# Side-chain changes in a minibinder against 3-oxoacyl-ACP synthase

The target is 3-oxoacyl-ACP synthase from Bacteroidota.

Target sequence: MSAITRYCRIYNRTLYNQGKPVFTQTEGTLDDFLDAALQAMSIPYPKFYKMDRASKLGFLGAEMLVKDAPLLPRYAPEQVALVLANAHASLDTDIRYYESTKTLASPALFVYTLANIVAGEICIRQGIKGENAFFVTPAFDPVLLHTYVELVMATDKTQACLAGWVDVLGEQHDVFLYLLEKQQPAGTPEHTAEQLRKLYQ

Starting binder: GIRFKRGPVMVPYGNYLVQYRVMKDDGEYTLFVAVLNEDDFDVLAFAVVQLDATDDDEEAEVTLTFQLGDETLDIPIEIDLRN

Backbone model:
Amino acid sequence: MSAITRYCRIYNRTLYNQGKPVFTQTEGTLDDFLDAALQAMSIPYPKFYKMDRASKLGFLGAEMLVKDAPLLPRYAPEQVALVLANAHASLDTDIRYYESTKTLASPALFVYTLANIVAGEICIRQGIKGENAFFVTPAFDPVLLHTYVELVMATDKTQACLAGWVDVLGEQHDVFLYLLEKQQPAGTPEHTAEQLRKLYQ
Amino acid sequence: GIRFKRGPVMVPYGNYLVQYRVMKDDGEYTLFVAVLNEDDFDVLAFAVVQLDATDDDEEAEVTLTFQLGDETLDIPIEIDLRN
Repeated sequence: MSAITRYCRIYNRTLYNQGKPVFTQTEGTLDDFLDAALQAMSIPYPKFYKMDRASKLGFLGAEMLVKDAPLLPRYAPEQVALVLANAHASLDTDIRYYESTKTLASPALFVYTLANIVAGEICIRQGIKGENAFFVTPAFDPVLLHTYVELVMATDKTQACLAGWVDVLGEQHDVFLYLLEKQQPAGTPEHTAEQLRKLYQ
Repeated sequence: GIRFKRGPVMVPYGNYLVQYRVMKDDGEYTLFVAVLNEDDFDVLAFAVVQLDATDDDEEAEVTLTFQLGDETLDIPIEIDLRN
């Protein structure tokens, strides 16, 4: 039996953990907010600062999900899957990269001109080596996520899945991530498209 | 305006990741290639190459040579310009 054990949101310059705001900074740029959020979470990860905005957003969301109970002590790396989606692929970074080519092409930005690089950054940080998928859809699609995550969880190997939505373009950002686990206590929310839609709101 | 034609592609190559993408701008095709550390995505080498290609070409081929410390890495790249 699988249940949604954790969820988070990031929008309007605010981190929400389990539905509660835990950090807000509306002054400055989105870049300023992302760096301040890492510091507020006390995460010593210097490589964060080289990431693009989409990867920073996904990284912070994943950290909120695992803050109280890291995945790796509880699961083998191959038992955890990752399923992400967004609307804009790498467009936010593609634009920044194009601008850099007008003077001197940036190798660091080039790395992030790939839609699913955020999935790679989360896997590196969290030690995830299970099934991995990334979708580009016009909007948050709880039916797609429910259907695909259930397919992945149906295998005996997969015991947990980190899944959701990580979108950014300019200053606009929208993150919803959740953790689905097979070994869960009674009363934990059922994994349905309707429940995902409710938690996303 | 800029358009990214072929790519992005990221594939294993030896002990590394190779990422490449083709940009078309004003009828010229530019290939961007990065050699990455697979563990943390650090850029170990980077090349920007003007392809000898036009809109009539269906493909392009390039072999790039990178020096990574004492290692010489030769990367053959075949690019399908049609899609």

Every structure here, and every gain, loss or tie in binding, is a computational estimate rather than a measurement.

## A34F

The binder's Ala34, on strand 4, rests against the target's Phe110. A34F is predicted to grip the target far less firmly than the starting design. No reliable bound arrangement emerges, probably because a phenyl ring cannot fit where a methyl group already reaches the target. Ala34 stays.

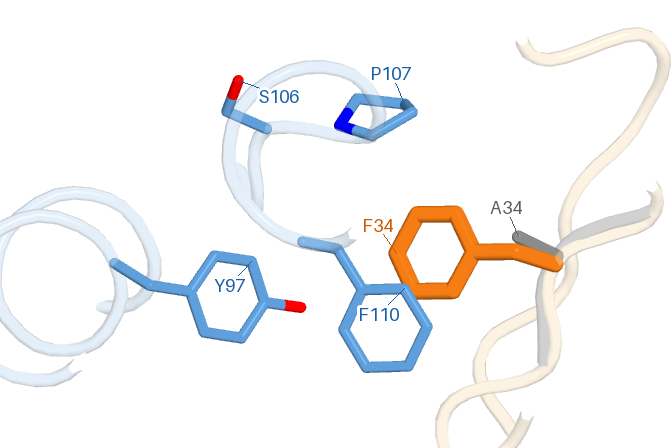
A34F overlaid on the earlier design's pose near Tyr97, Pro107 and Phe110, with the old side chain gray, the new one orange and target residues blue. The close-ups each come from a single predicted structure, whose polar contacts are dashed; the discussion ignores those that don't recur across predictions.

## D25Y

Asp25, on binder strand 3, has no persistent partner on the target. For D25Y, predicted binding is higher. The tyrosine meets the target's Tyr98, as does the binder's Met23 now, so the ring plausibly extends the nonpolar interface along this helix. This becomes the running best.

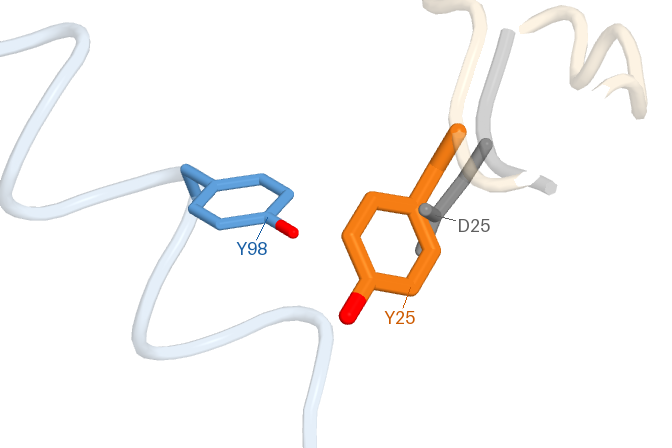
D25Y beside the target's Tyr98.

## R21L + F32N + Q50E

On strand 3, the binder's Arg21 forms a salt bridge with the target's Asp94, hydrogen-bonds to the Thr113 backbone and touches Phe110. Binder Phe32, on strand 4, contacts target Tyr97, Thr101, Ala105 and Phe110, while Gln50 makes no lasting contact. In simulations, the variant is predicted to bind more favorably than the running best.

Leu21 keeps only Phe110, and Glu50 stays uninvolved. Asn32 touches Tyr97 and Phe110 and hydrogen-bonds to the tyrosine, which the binder's Phe46 now also reaches. That closer engagement may outweigh the lost polar contacts, though no single change can take the credit. All three carry forward.

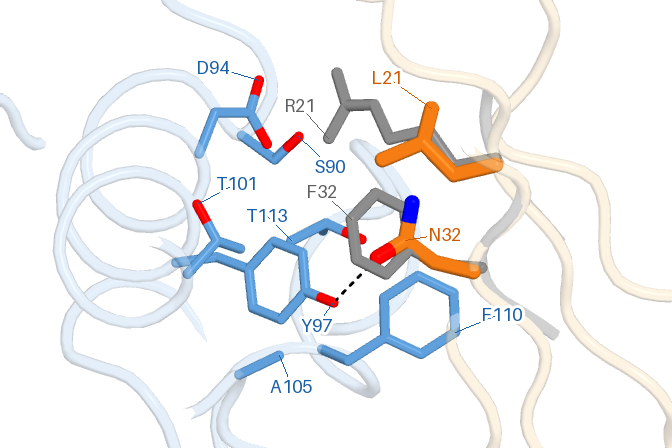
F32N and R21L among the target's Asp94, Tyr97, Phe110 and Thr113.

## N32I + F41M + D42E

Binder Asn32 hydrogen-bonds to target Tyr97. In a binder loop, Phe41 lies against the target's Ile117, Gly120 and Ile124, and Asp42 grazes its Lys50. Together, these changes are predicted to impair binding severely, and the model cannot place the candidate with confidence. Isoleucine has no polar group for Tyr97, and flexible methionine may cover the greasy patch less well than a ring, but the effects cannot be separated. The candidate is dropped.

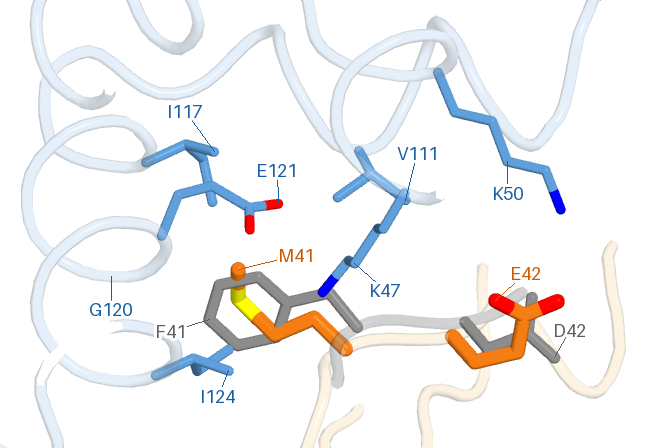
F41M and D42E near the target's Lys50, Ile117, Gly120 and Ile124.

## L21W + F46I

The binder's Leu21 touches target Phe110, while its Phe46, on strand 5, spans Tyr97, Ala105, Pro107 and Phe110. The pair is predicted to weaken binding sharply, leaving no trustworthy complex. Tryptophan may crowd Phe110, or isoleucine may be too short to replace the ring. Neither is kept.

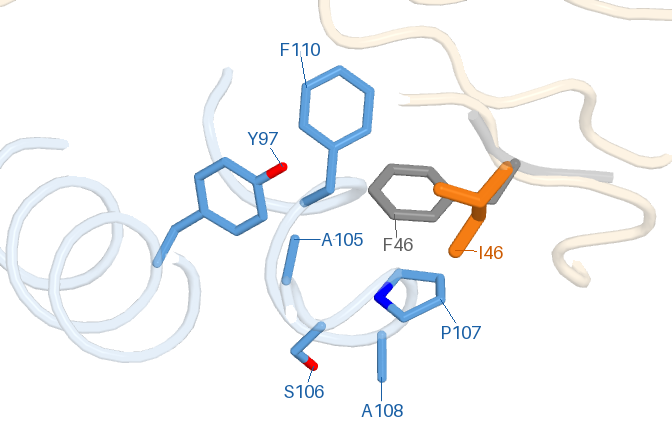
F46I overlaid on the earlier design's pose near the target's Tyr97, Ala105, Pro107 and Phe110.

## N32H + E78Y

Binder Asn32 contacts target Tyr97 and Phe110, whereas Glu78, on strand 7, has no steady partner. This candidate is expected to grip the target more firmly than the running best.

His32 retains both contacts and the hydrogen bond to Tyr97, and the binder's Phe41 regains a contact with target Glu121. Tyr78 does not engage the target. Histidine, both aromatic and polar, seems the likelier contributor, although it is not tested alone. Both changes carry forward.

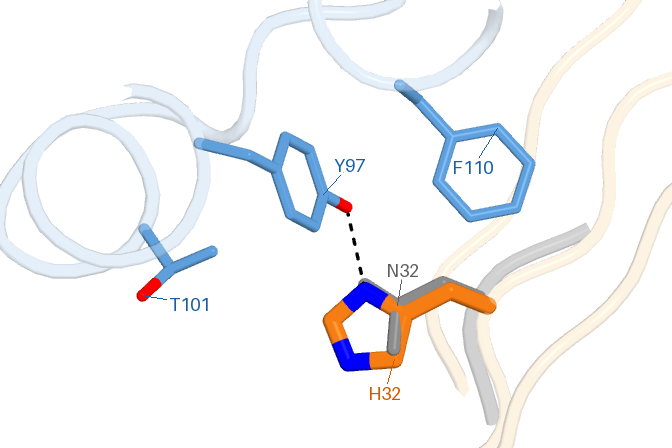
N32H with the target's Tyr97, Thr101 and Phe110.

## P8D + V11A + H32R

The binder's loop residue Pro8 leans on target Thr113 and Leu114, Val11 makes no regular contact, and His32 hydrogen-bonds to target Tyr97. Predicted binding is much lower, with no convincing docked structure. A carboxylate beside a leucine could be costly, as could a long, charged arginine in place of the compact ring. The running best stands.

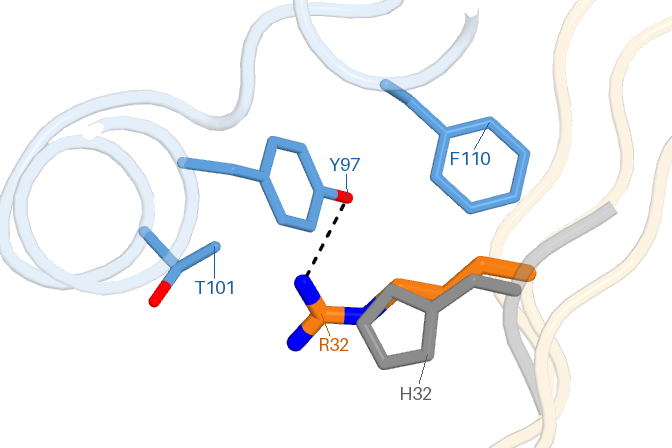
H32R near the target's Tyr97, Thr101 and Phe110.

## V9E

Val9, on binder strand 2, only brushes the target's Leu114. In simulations, V9E is predicted to bind about as favorably as the running best. Glutamate is equally peripheral, which may explain the tolerance. The binder's Asp40, Phe41 and Asp42 lose contacts with target Lys47, Glu121 and Lys50, respectively, at little apparent cost. Val9 is retained.

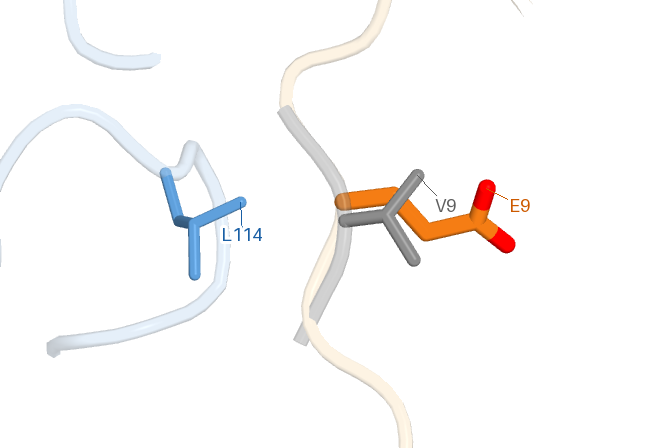
V9E beside the target's Leu114.

## H32L

The binder's His32 lies against target Tyr97 and Phe110, hydrogen-bonding to the former. On its own, H32L is predicted to impair binding greatly, and no dependable complex forms.

The lost hydrogen bond cannot be the whole story, since phenylalanine supports a modelled complex without one. Phenylalanine, asparagine and histidine all offer short, flat groups, so shape may matter alongside polarity. His32 stays.

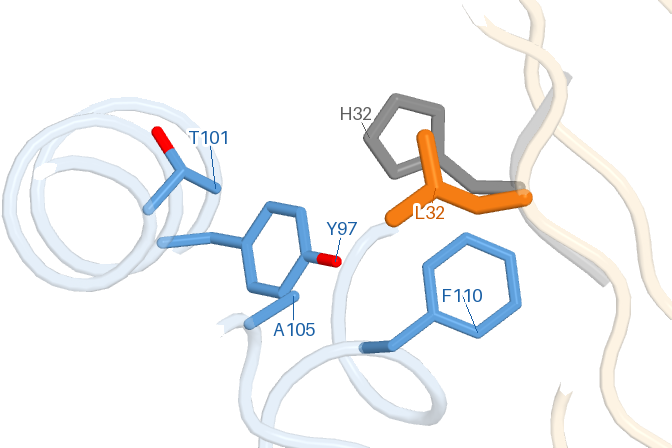
H32L near the target's Tyr97, Thr101, Ala105 and Phe110.

## L21R + F46L

Binder Leu21 and Phe46 both touch target Phe110, with Phe46 also covering Tyr97, Ala105 and Pro107. The pair is predicted to weaken binding substantially.

Arg21 recovers its salt bridge to target Asp94 and hydrogen-bonds to Thr113, but Leu46 no longer reaches Tyr97. The restored polar contacts do not rescue the candidate, and the missing ring is a plausible, unproven cause. Both changes are discarded.

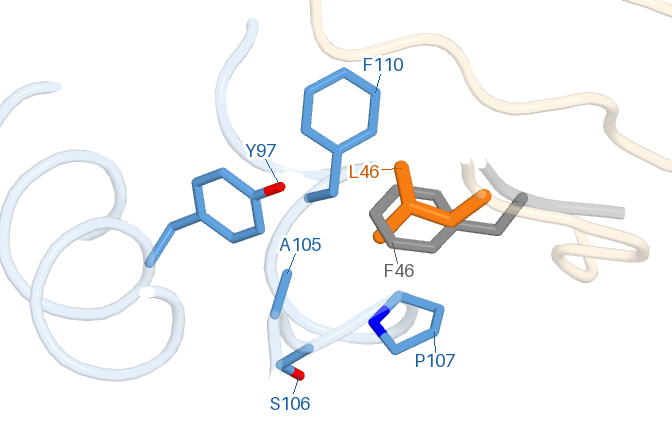
F46L among the target's Tyr97, Ala105, Pro107 and Phe110.

## Q19F + F41H + F46T

Gln19, on binder strand 3, hydrogen-bonds to the backbone of target Phe110 and Val111 and touches Leu114. Binder Phe41 covers the target's Ile117 patch, and Phe46 its Pro107 patch. This candidate is expected to grip far less firmly, and its placement is uncertain. It removes backbone hydrogen bonds while making two hydrophobic anchors more polar, any of which could hurt. It goes no further.

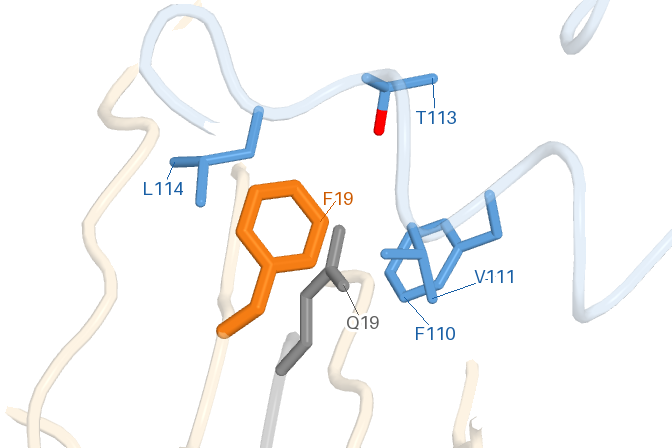
Q19F near the target's Phe110, Val111, Thr113 and Leu114.

## Y20A

Tyr20, on binder strand 3, makes only glancing contact with target Phe110. For Y20A, predicted binding is higher. Alanine is just as marginal, and binder Pro8 and Asp40 lose some contact with target Thr113 and Lys47, so the contacts do not explain the gain. This is the new running best.

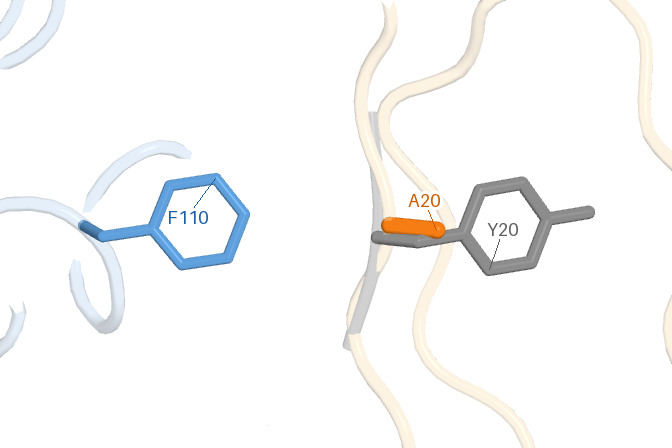
Y20A beside the target's Phe110.

## M23H

The binder's Met23, on strand 3, lies across target Tyr97 and Tyr98. In simulations, M23H is predicted to bind much less favorably than the running best.

Histidine keeps only Tyr98. Farther away, binder Pro8 and Met10 lose target Leu114, and Gln19 loses a hydrogen bond to Thr113. Methionine's flexible, nonpolar chain probably bridges the tyrosines in a way that helps seat the whole sheet, and it stays.

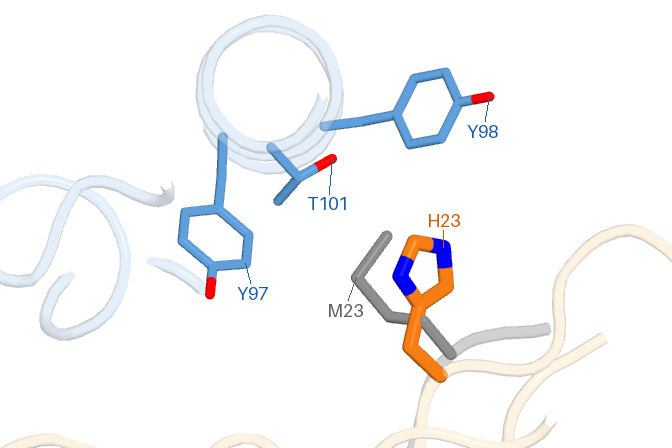
M23H with the target's Tyr97, Tyr98 and Thr101.

## A20M + V33P + V48R

The binder's Ala20 and Val33 skim target Phe110, and its Val48 skims Tyr97 and Ala105. Together, the changes are predicted to impair binding heavily.

Met20 remains marginal, Pro33 loses contact, and Arg48 just reaches target Thr101. So little contact changes that the cause may lie in the fold, since proline removes a backbone hydrogen-bond donor from strand 4. None is adopted.

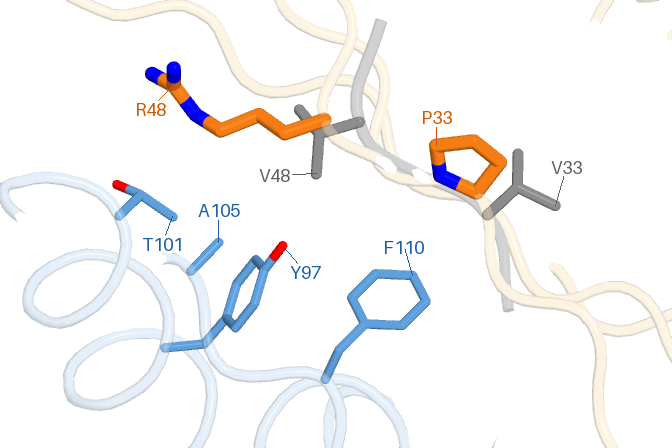
V48R and V33P near the target's Tyr97, Thr101, Ala105 and Phe110.

## Q19I

Binder Gln19 now hydrogen-bonds to target Thr113 as well as the Phe110 and Val111 backbone. Q19I is predicted to weaken binding. Isoleucine preserves the packing against Phe110, Val111 and Leu114 but makes none of those bonds, which points to the amide as the valuable feature. Gln19 remains.

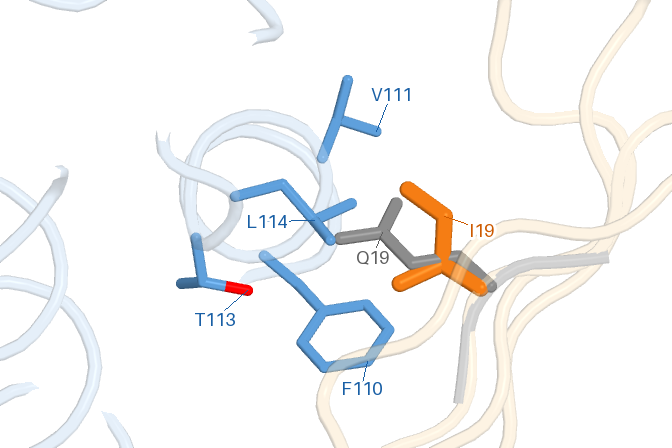
Q19I among the target's Phe110, Val111, Thr113 and Leu114.

## Q19F + A20V

The binder's Gln19 supplies those same hydrogen bonds, and neighboring Ala20 grazes target Phe110. This candidate is expected to grip the target much less firmly.

Phe19 keeps the packing without the bonds, Val20 stays peripheral, and binder Val43 picks up target Val111. Extra nonpolar surface again seems a poor substitute for the amide, though valine may share the blame. The running best is unchanged.

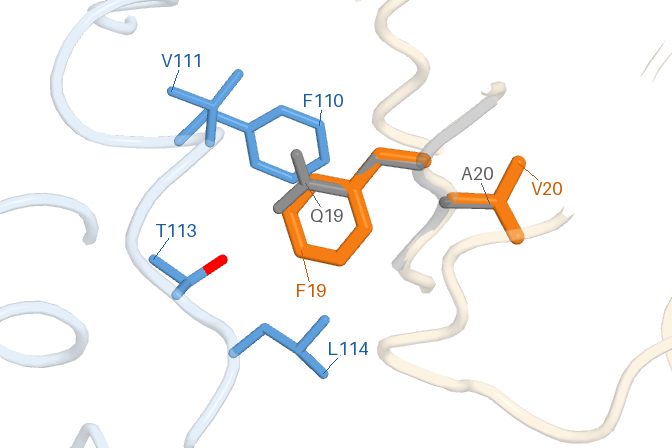
Q19F and A20V near the target's Phe110, Val111, Thr113 and Leu114.

## F46M

Binder Phe46 contacts target Tyr97, Ala105, Pro107 and Phe110. For F46M, predicted binding is far lower, so the change is rejected.

Methionine loses Ala105, and binder Asp40 loses its backbone hydrogen bond to target Lys47. This isolated change suggests that the site needs a broad, rigid ring, consistent with the candidates carrying isoleucine, leucine or threonine here.

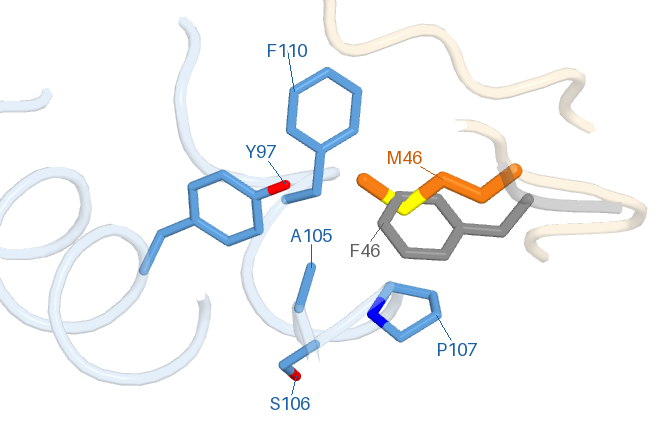
F46M among the target's Tyr97, Ala105, Pro107 and Phe110.

## Y20A + R21L + D25Y + F32H + Q50E + E78Y

The overall best is the candidate that introduces Y20A. It has a confidently modelled interface and is predicted to bind far better than the starting design.

Final binder: GIRFKRGPVMVPYGNYLVQALVMKYDGEYTLHVAVLNEDDFDVLAFAVVELDATDDDEEAEVTLTFQLGDETLDIPIYIDLRN

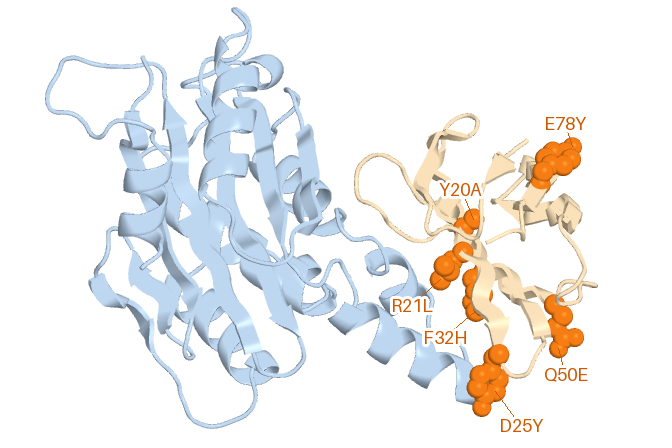
The final complex, with the target pale blue, the binder pale orange and side chains that differ from the start as orange spheres.

## What the target wants

The predictions favor a binder sheet that surrounds the target's Phe110 and extends over Tyr97 and Tyr98. On the binder, that means an aromatic ring at 46, a small residue at 34, and a compact, flat side chain at 32, preferably able to hydrogen-bond to target Tyr97. Binder Met23 and Tyr25 cover the tyrosines, while Gln19 supplies an amide for the target's backbone. Leucine suffices at binder position 21, so the salt bridge to target Asp94 appears dispensable. Alanine is favored at 20, for unclear reasons.

Binder Pro8 and Met10 against target Leu114, Val43 against Pro107, and Phe41 against Ile117, Gly120 and Ile124 complete the modelled interface, though none is tested alone.

The predictions argue against bulk at binder position 34, branched aliphatic residues at 32, histidine at 23, nonpolar replacements for Gln19, and giving up the ring at 46.